Mutating a nanobody against a Brevibacterium cold-shock protein

The target is a cold-shock DNA-binding domain protein from Brevibacterium: MPVGRVKWFDQEKGFGFVTSDEGDMFLHQTALPDGVKVAPGTRLEFDVVDGRRGKQVLKARLIDAVKRNRDPKKTADMIDDVITLLEDTSAGLRQGRFPDPVFSNKVAEVLRHIADDLEG

The starting nanobody, numbered sequentially along its chain: QVQLVESGGGLVQSGDSLRLSCTASGRGFHRFRLGWYRQAPGKRRELVADISRSGSTNYADSVKGRFTISRDNTKDTVYLQMNSLKPEDTAVYYCNARLTSINFHYWGKGTQVTVSS

In silico complex, binder last:
Amino acid sequence: MPVGRVKWFDQEKGFGFVTSDEGDMFLHQTALPDGVKVAPGTRLEFDVVDGRRGKQVLKARLIDAVKRNRDPKKTADMIDDVITLLEDTSAGLRQGRFPDPVFSNKVAEVLRHIADDLEG
Amino acid sequence: QVQLVESGGGLVQSGDSLRLSCTASGRGFHRFRLGWYRQAPGKRRELVADISRSGSTNYADSVKGRFTISRDNTKDTVYLQMNSLKPEDTAVYYCNARLTSINFHYWGKGTQVTVSS
Repeated sequence: MPVGRVKWFDQEKGFGFVTSDEGDMFLHQTALPDGVKVAPGTRLEFDVVDGRRGKQVLKARLIDAVKRNRDPKKTADMIDDVITLLEDTSAGLRQGRFPDPVFSNKVAEVLRHIADDLEG
Repeated sequence: QVQLVESGGGLVQSGDSLRLSCTASGRGFHRFRLGWYRQAPGKRRELVADISRSGSTNYADSVKGRFTISRDNTKDTVYLQMNSLKPEDTAVYYCNARLTSINFHYWGKGTQVTVSS
């Protein structure tokens, strides 16, 4: 069965795209299991059909990306490292300064990764 | 933010020694892997030496036995002792501080080292 990652998904409109080795494929919410929500980067295993507007996902399920990627020691090391950045960030904010966008985006990216790890 | 300021560069003759220093401002010096990189004209920036939080060192083959990296966490300073300098050591030397688990780097602005024959 093909595997791929969600490229983007519009929750309000109920469709998006999956990227895979076979190219980008249309993903409609009806191809997802009931109650499953997806986000960019979510890994899916799926069937593919040729539709009138190109290839599309017919039947998808989550594969174990979350369970496979979680290592408590690695998450703890990331937490220790980001604390260093957060201490500096906090000091600057108390002086009325937000960090530059490149630094801010890196901190936010790491924090989101840690949050995902903790939520399991 | 952490700022890194290098000093100790200059013009010397082949066979001379120099000691580079890099002082960090900001928080968390003891949490960084510290290193020295260099970039010669027309070449890519290369690792010269680094030193872990615990003091473990690593050196490029071209400088082993001649260069020594060390750190002093009480002064927030990393050093590069460069002995037996050769013209091929001519480069801009950059201080680097890295948070390895998130691959985040701070860089200094560099100090010029020029070794004449």

Every structure and binding outcome here is computed, and none has been measured.

Q: Round 1 makes S101Y and I102W in CDR3. The nanobody's Ser101 touches the target's Asp77 and Met78 and hydrogen-bonds to Asp81. Ile102 lies against Met78, Asp81, Leu85 and Val110, its backbone bonding to Asp81 and Lys106. What do aromatic rings do here?

A: Predicted affinity is far lower, and the model cannot place the nanobody reliably. One or both rings probably crowd a close-fitting loop.

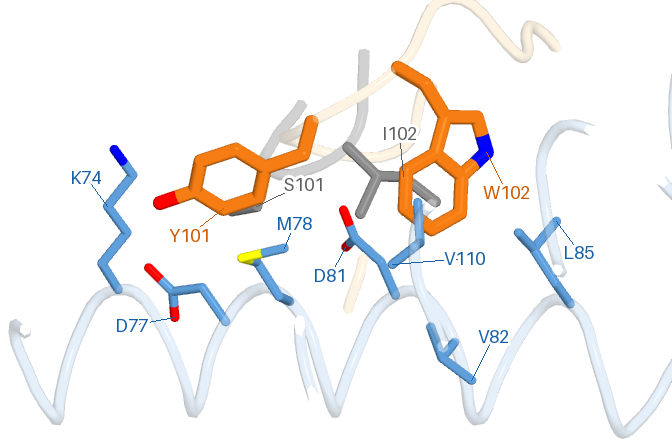
S101Y and I102W near target Asp77, Met78, Asp81 and Val110, with old side chains gray, new ones orange and target residues blue. In every panel, a dashed line is a polar contact in that particular model; some don't hold up in repeat predictions, and the text doesn't count them.

Q: Round 2 pairs F32Y in CDR1 with F104I. Phe32 grazes the target's Thr84, while Phe104 rests on its Leu85, Phe103 and Lys106. How does the pair fare?

A: It ranks lower, with no dependable binding geometry. Isoleucine may cover that patch less well than a flat ring.

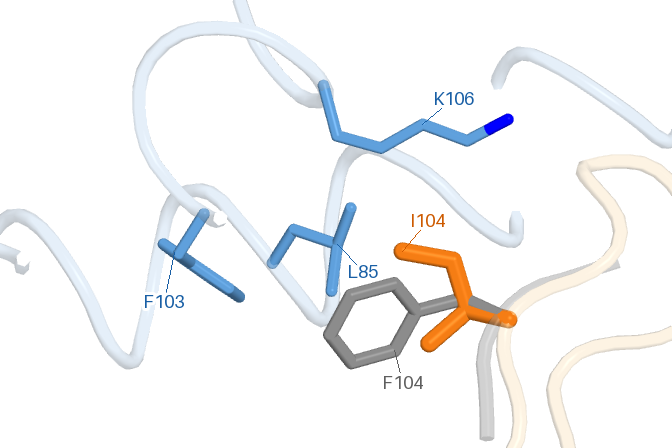
F104I beside target Leu85, Phe103 and Lys106.

Q: Round 3 tries I102P and F104Y, changing two residues that share the target's Leu85 and Lys106. What follows?

A: The modelled interaction gets much weaker, and the arrangement is uncertain. Proline lacks a backbone NH and could disturb the loop's hydrogen bonds, though tyrosine's hydroxyl may also contribute.

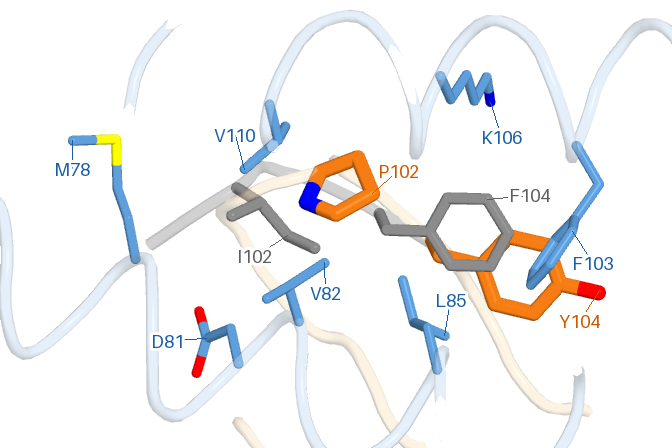
I102P and F104Y near target Met78, Asp81, Leu85 and Phe103.

Q: Round 4 brings R27E in CDR1 and Y106S in CDR3. Arg27 brushes the target's Thr84 and Glu87, and Tyr106 skims Leu85, Asp88 and Phe103. Do such light contacts matter?

A: The design ranks lower and has no reliable placement. Glutamate may be repelled by this acidic stretch, or the tyrosine may give useful support.

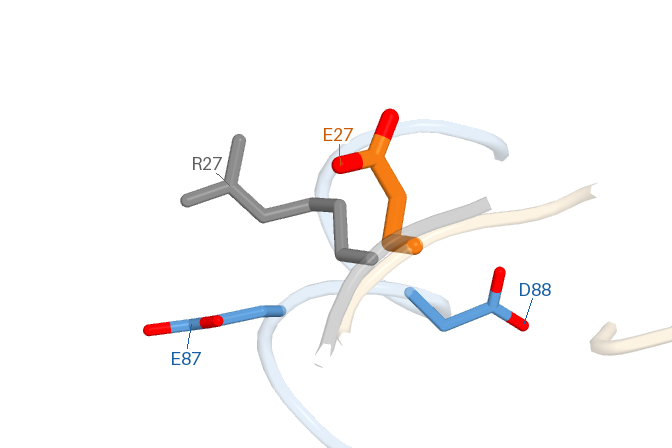
R27E near target Glu87 and Asp88.

Q: Round 5 combines S101W, at the serine bonded to the target's Asp81, with F104V, at the ring against Leu85 and Phe103. What happens when one grows and the other shrinks?

A: Predicted affinity is lower, and the docking is doubtful. Crowding at 101 and lost coverage at 104 are both plausible.

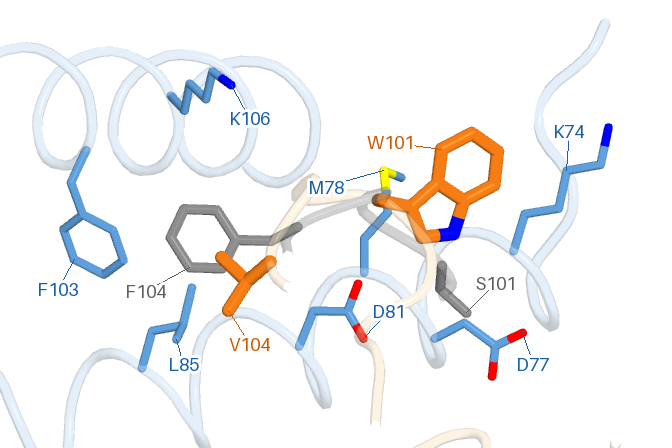
S101W and F104V with target Asp77, Met78, Asp81, Leu85 and Phe103.

Q: Round 6 makes R31Q in CDR1 and S101Y. Arg31 hydrogen-bonds to the target's Thr84 and forms a salt bridge with Glu87; Ser101 sits by Asp77, Met78 and Asp81. Where does this rank?

A: Far lower, without a trustworthy complex. Neutral glutamine cannot make a salt bridge, and 101 again carries a ring, so either could be responsible.

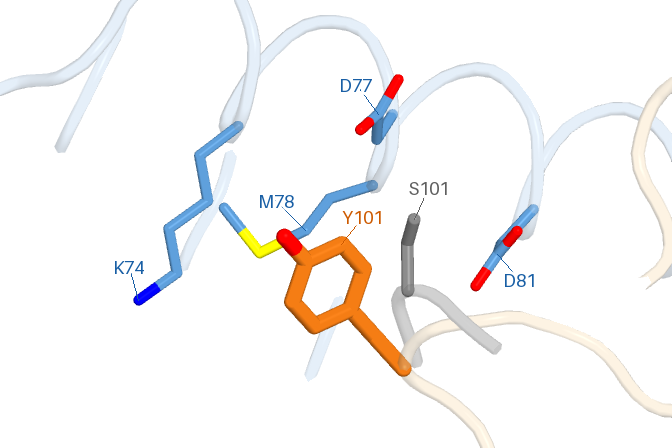
S101Y near target Asp77, Met78 and Asp81.

Q: Round 7 tries I102F and F104L. Ile102 reaches the target's Met78 and Val110, Phe104 reaches Phe103, and both touch Leu85. Can the aromatic and aliphatic side chains trade places?

A: The modelled interaction is much weaker, and the nanobody finds no clear seat. Both residues remain hydrophobic, which suggests that shape matters too.

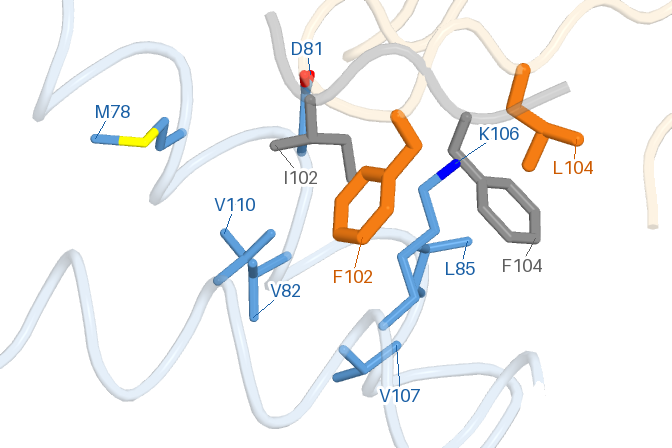
I102F and F104L among target Met78, Leu85, Lys106 and Val110.

Q: Round 8 makes T100H and I102L. Thr100 only grazes the target's Asp81, while Ile102 nestles against Met78, Leu85 and Val110. What comes of a histidine and an isomer?

A: The pair ranks lower, with the geometry unresolved. Leucine branches farther from the backbone and may fit differently, but histidine could equally be the cause.

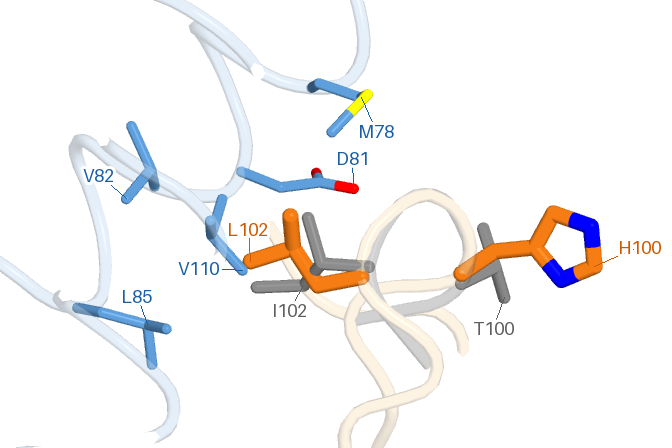
T100H and I102L near target Met78, Asp81, Leu85 and Val110.

Q: Round 9 joins N58D in CDR2 with F104W. Asn58 has no lasting contact with the target, and Phe104 covers its Leu85, Phe103 and Lys106. What is the result?

A: Predicted affinity is higher, and this becomes the incumbent with both mutations. Trp104 keeps those neighbours and adds Val102, although Ile102 loses its backbone bond to Asp81. Asp58 makes no steady contact, so the broader ring is the likelier explanation, though it is not tested alone.

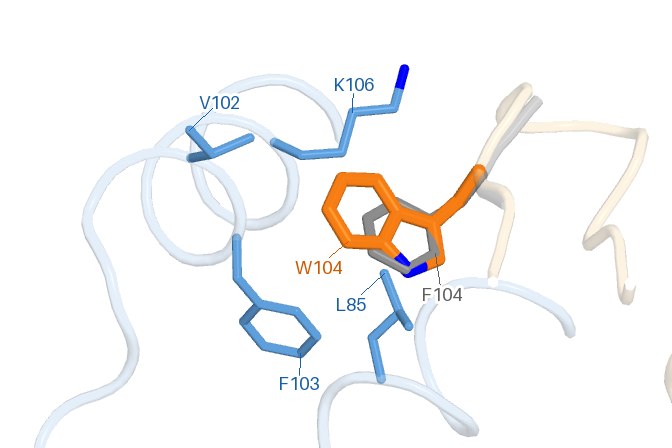
F104W against target Leu85, Val102, Phe103 and Lys106.

Q: Round 10 applies R53N in CDR2 and Y106A to the new incumbent. Arg53 brushes the target's Asp81, and Tyr106 lightly meets Leu85, Asp88 and Phe103. What does shortening them do?

A: The modelled interaction gets weaker. Neither new residue holds a contact. Gln1 gains a backbone bond to Asp88, Arg27 meets Glu87 and Arg31 bonds to the Asp80 backbone, but Arg31 loses its Glu87 salt bridge and Trp104 loses Val102. Tyr106 may help position the interface.

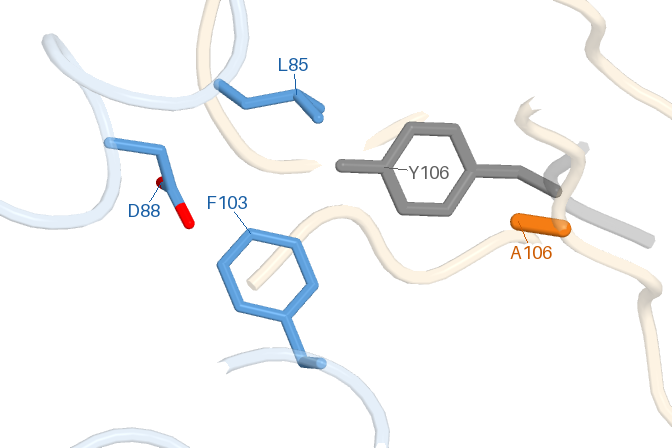
Y106A near target Leu85, Asp88 and Phe103.

Q: Round 11 makes L99N and T100R. Leu99 lies across the target's Asp81, Thr84 and Leu85, and Thr100 is at the edge of Asp81. How do more polar residues fare?

A: They rank far lower, and the model settles on no convincing complex. Arginine might suit an acidic neighbour, but any benefit is probably outweighed by its bulk or by losing leucine's hydrophobic contact.

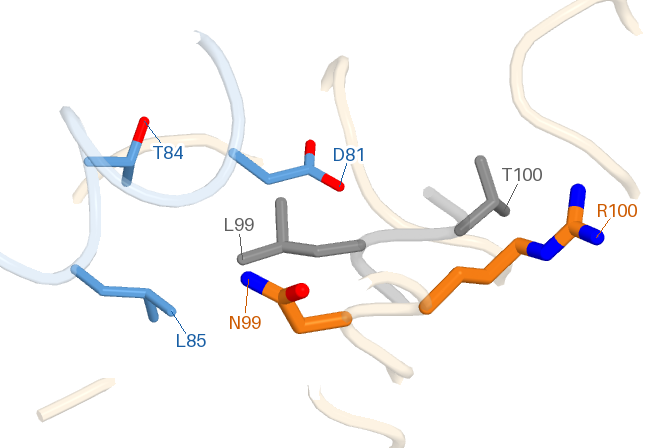
L99N and T100R beside target Asp81, Thr84 and Leu85.

Q: Round 12 pairs R27H with R53N. In the incumbent, these arginines skim the target's Asp88 and Asp81 respectively. What does removing both do?

A: Predicted affinity is about the same, and the incumbent stays. His27 rests against Glu87, while Asn53 has no stable contact. Neither arginine seems essential, which points toward Y106A as the cost in round 10.

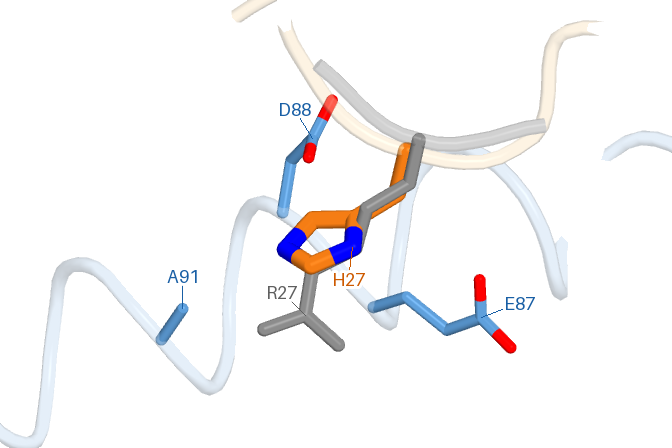
R27H near target Glu87, Asp88 and Ala91.

Q: Round 13 tries S101N and Y106W. Ser101 now touches the target's Asp77 and Met78 and bonds to Asp81 through its backbone; Tyr106 borders Leu85, Asp88 and Phe103. What do larger versions bring?

A: The design ranks lower. Asn101 adds a side-chain bond to Asp81 but leaves Met78, and Trp106 leans on Leu85. Arg31 again trades its Glu87 salt bridge for a bond to the Asp80 backbone. The losses apparently outweigh the gains.

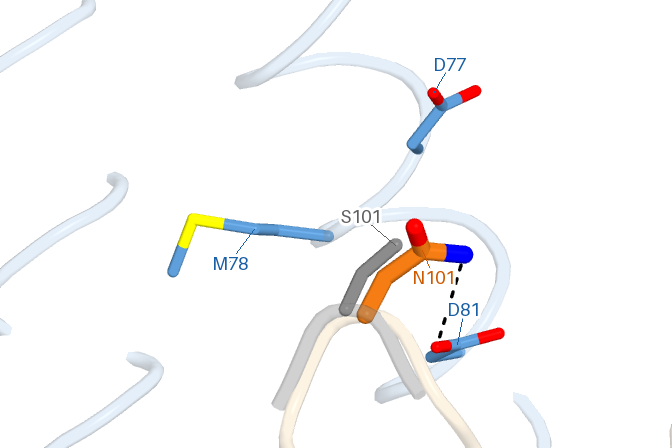
S101N beside target Asp77, Met78 and Asp81.

Q: Round 14 makes L99S and S101G, trimming a leucine that meets the target's Asp81, Thr84 and Leu85 and a serine that meets Asp77 and Met78. Where does that lead?

A: To a much weaker modelled interaction, with no firm placement. Serine offers little hydrophobic surface, and glycine may loosen the loop.

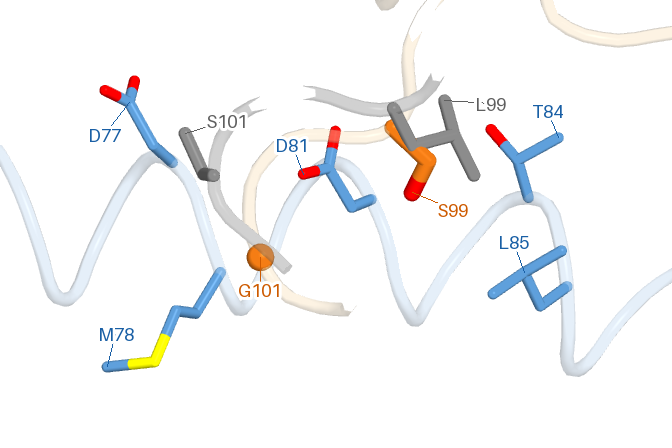
L99S and S101G near target Asp77, Met78, Asp81, Thr84 and Leu85.

Q: Round 15 combines S101G with I102T. Both original residues touch the target's Met78, and Ile102 also reaches Asp81, Leu85 and Val110. How does this pair compare?

A: Predicted affinity is far lower, and the binding mode is unclear. Threonine keeps isoleucine's branching but is shorter and polar, probably a poor match here. Glycine may share the blame.

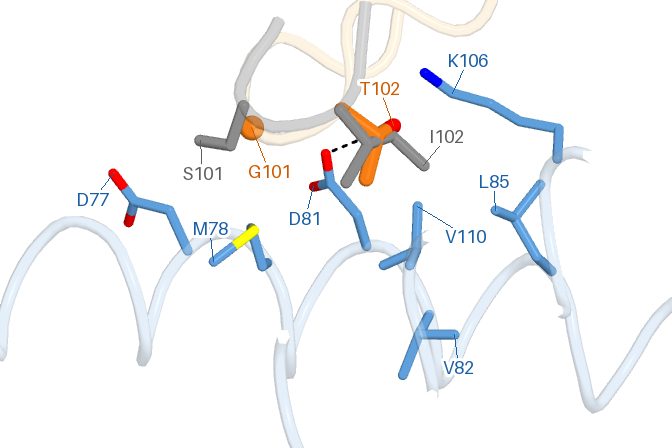
S101G and I102T near target Met78, Asp81, Leu85 and Val110.

Q: Round 16 makes F32Y and S101A. Phe32 now rests against the target's Thr84, and Ser101 meets Asp77 and Met78, with a backbone bond to Asp81. What if one gains a hydroxyl and the other loses one?

A: The modelled interaction gets stronger, and both mutations enter the incumbent. Tyr32 and Ala101 keep those contacts, and Ile102 regains its backbone bond to Asp81. Alanine may fit the small space without glycine's flexibility, though the credit cannot be divided. F32Y also appeared in round 2, so F104I now looks the likelier cost there.

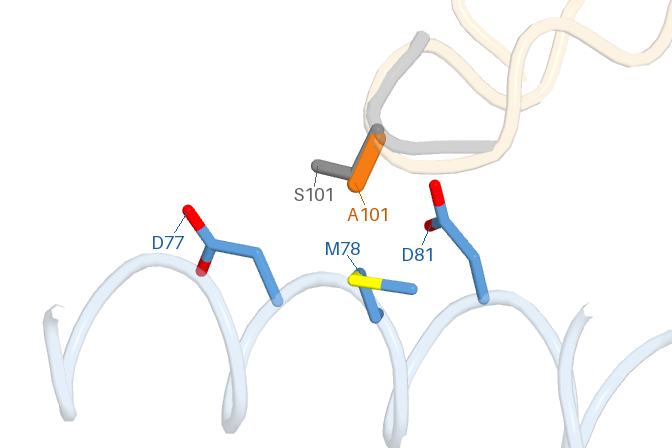
S101A beside target Asp77, Met78 and Asp81.

Q: Round 17 tries Y32F and W104F. Tyr32 touches the target's Thr84, and Trp104 spans Leu85, Val102, Phe103 and Lys106. What does restoring the phenylalanines do?

A: The design ranks lower, so tyrosine and tryptophan stay. Phe32 still meets Thr84, but Phe104 falls short of Val102. This supports the value of the larger ring without excluding a role for Tyr32.

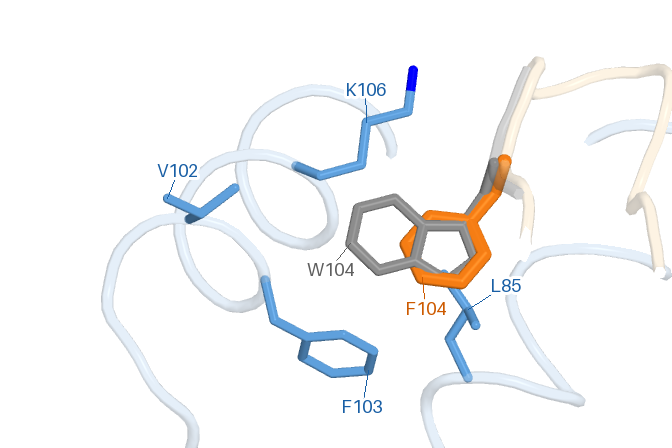
W104F against target Leu85, Val102, Phe103 and Lys106.

Q: Round 18 makes G28N and R31K in CDR1. Gly28 has no persistent contact, while Arg31 touches the target's Thr84 and pairs with Glu87. What changes?

A: Predicted affinity is higher, and both mutations are kept. Lys31 preserves the Thr84 contact and the salt bridge, while Asn28 meets Thr84 and hydrogen-bonds to Glu87. These added contacts plausibly explain the gain, though lysine may contribute.

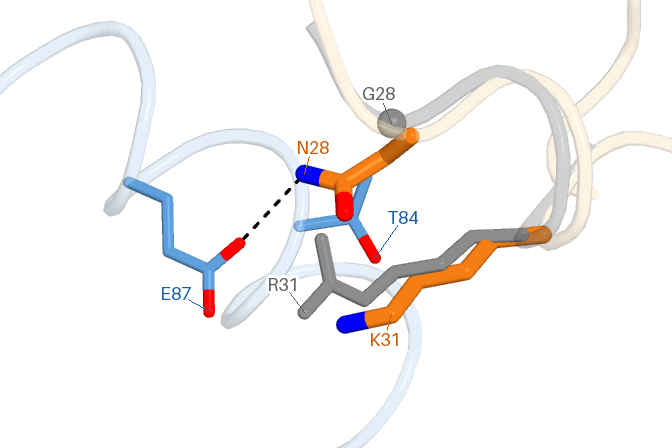
G28N and R31K beside target Thr84 and Glu87.

That incumbent is the best design overall. It carries G28N, R31K, F32Y, N58D, S101A and F104W, ranks far higher than the start, and has a confidently predicted interface.

Its sequence is: QVQLVESGGGLVQSGDSLRLSCTASGRNFHKYRLGWYRQAPGKRRELVADISRSGSTDYADSVKGRFTISRDNTKDTVYLQMNSLKPEDTAVYYCNARLTAINWHYWGKGTQVTVSS

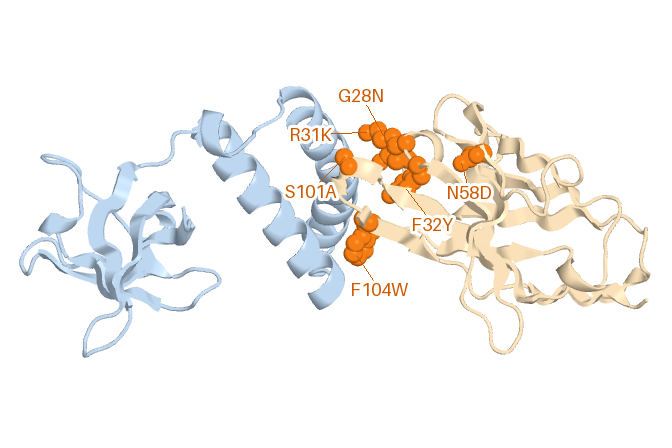
The whole final complex, with the target pale blue, the nanobody pale orange and side chains that differ from the start as orange spheres.

What does this target want from a binder? The predictions favor a closely fitted, largely hydrophobic CDR3 against its helices. That means leucine at 99 across Asp81, Thr84 and Leu85, small alanine at 101 by Asp77 and Met78, isoleucine at 102 against Met78, Leu85 and Val110, and broad tryptophan at 104 over Leu85, Val102, Phe103 and Lys106. The backbone of nanobody residues 100 to 102 hydrogen-bonds to Asp81, that of Ile102 also to Lys106, and that of Gln1 to Asp88. In CDR1, the predictions favor a hydrogen-bonding residue at 28 and a positive charge at 31, both facing Glu87, with an aromatic ring at 32 against Thr84.

They disfavor polar replacements at 99, bulk or glycine at 101, smaller aliphatic residues at 104, a negative charge at 27, a neutral residue at 31, and every tested replacement of Thr100, Ile102 or Tyr106. Since all mutations come in pairs, each preference is an inference from the pattern across rounds.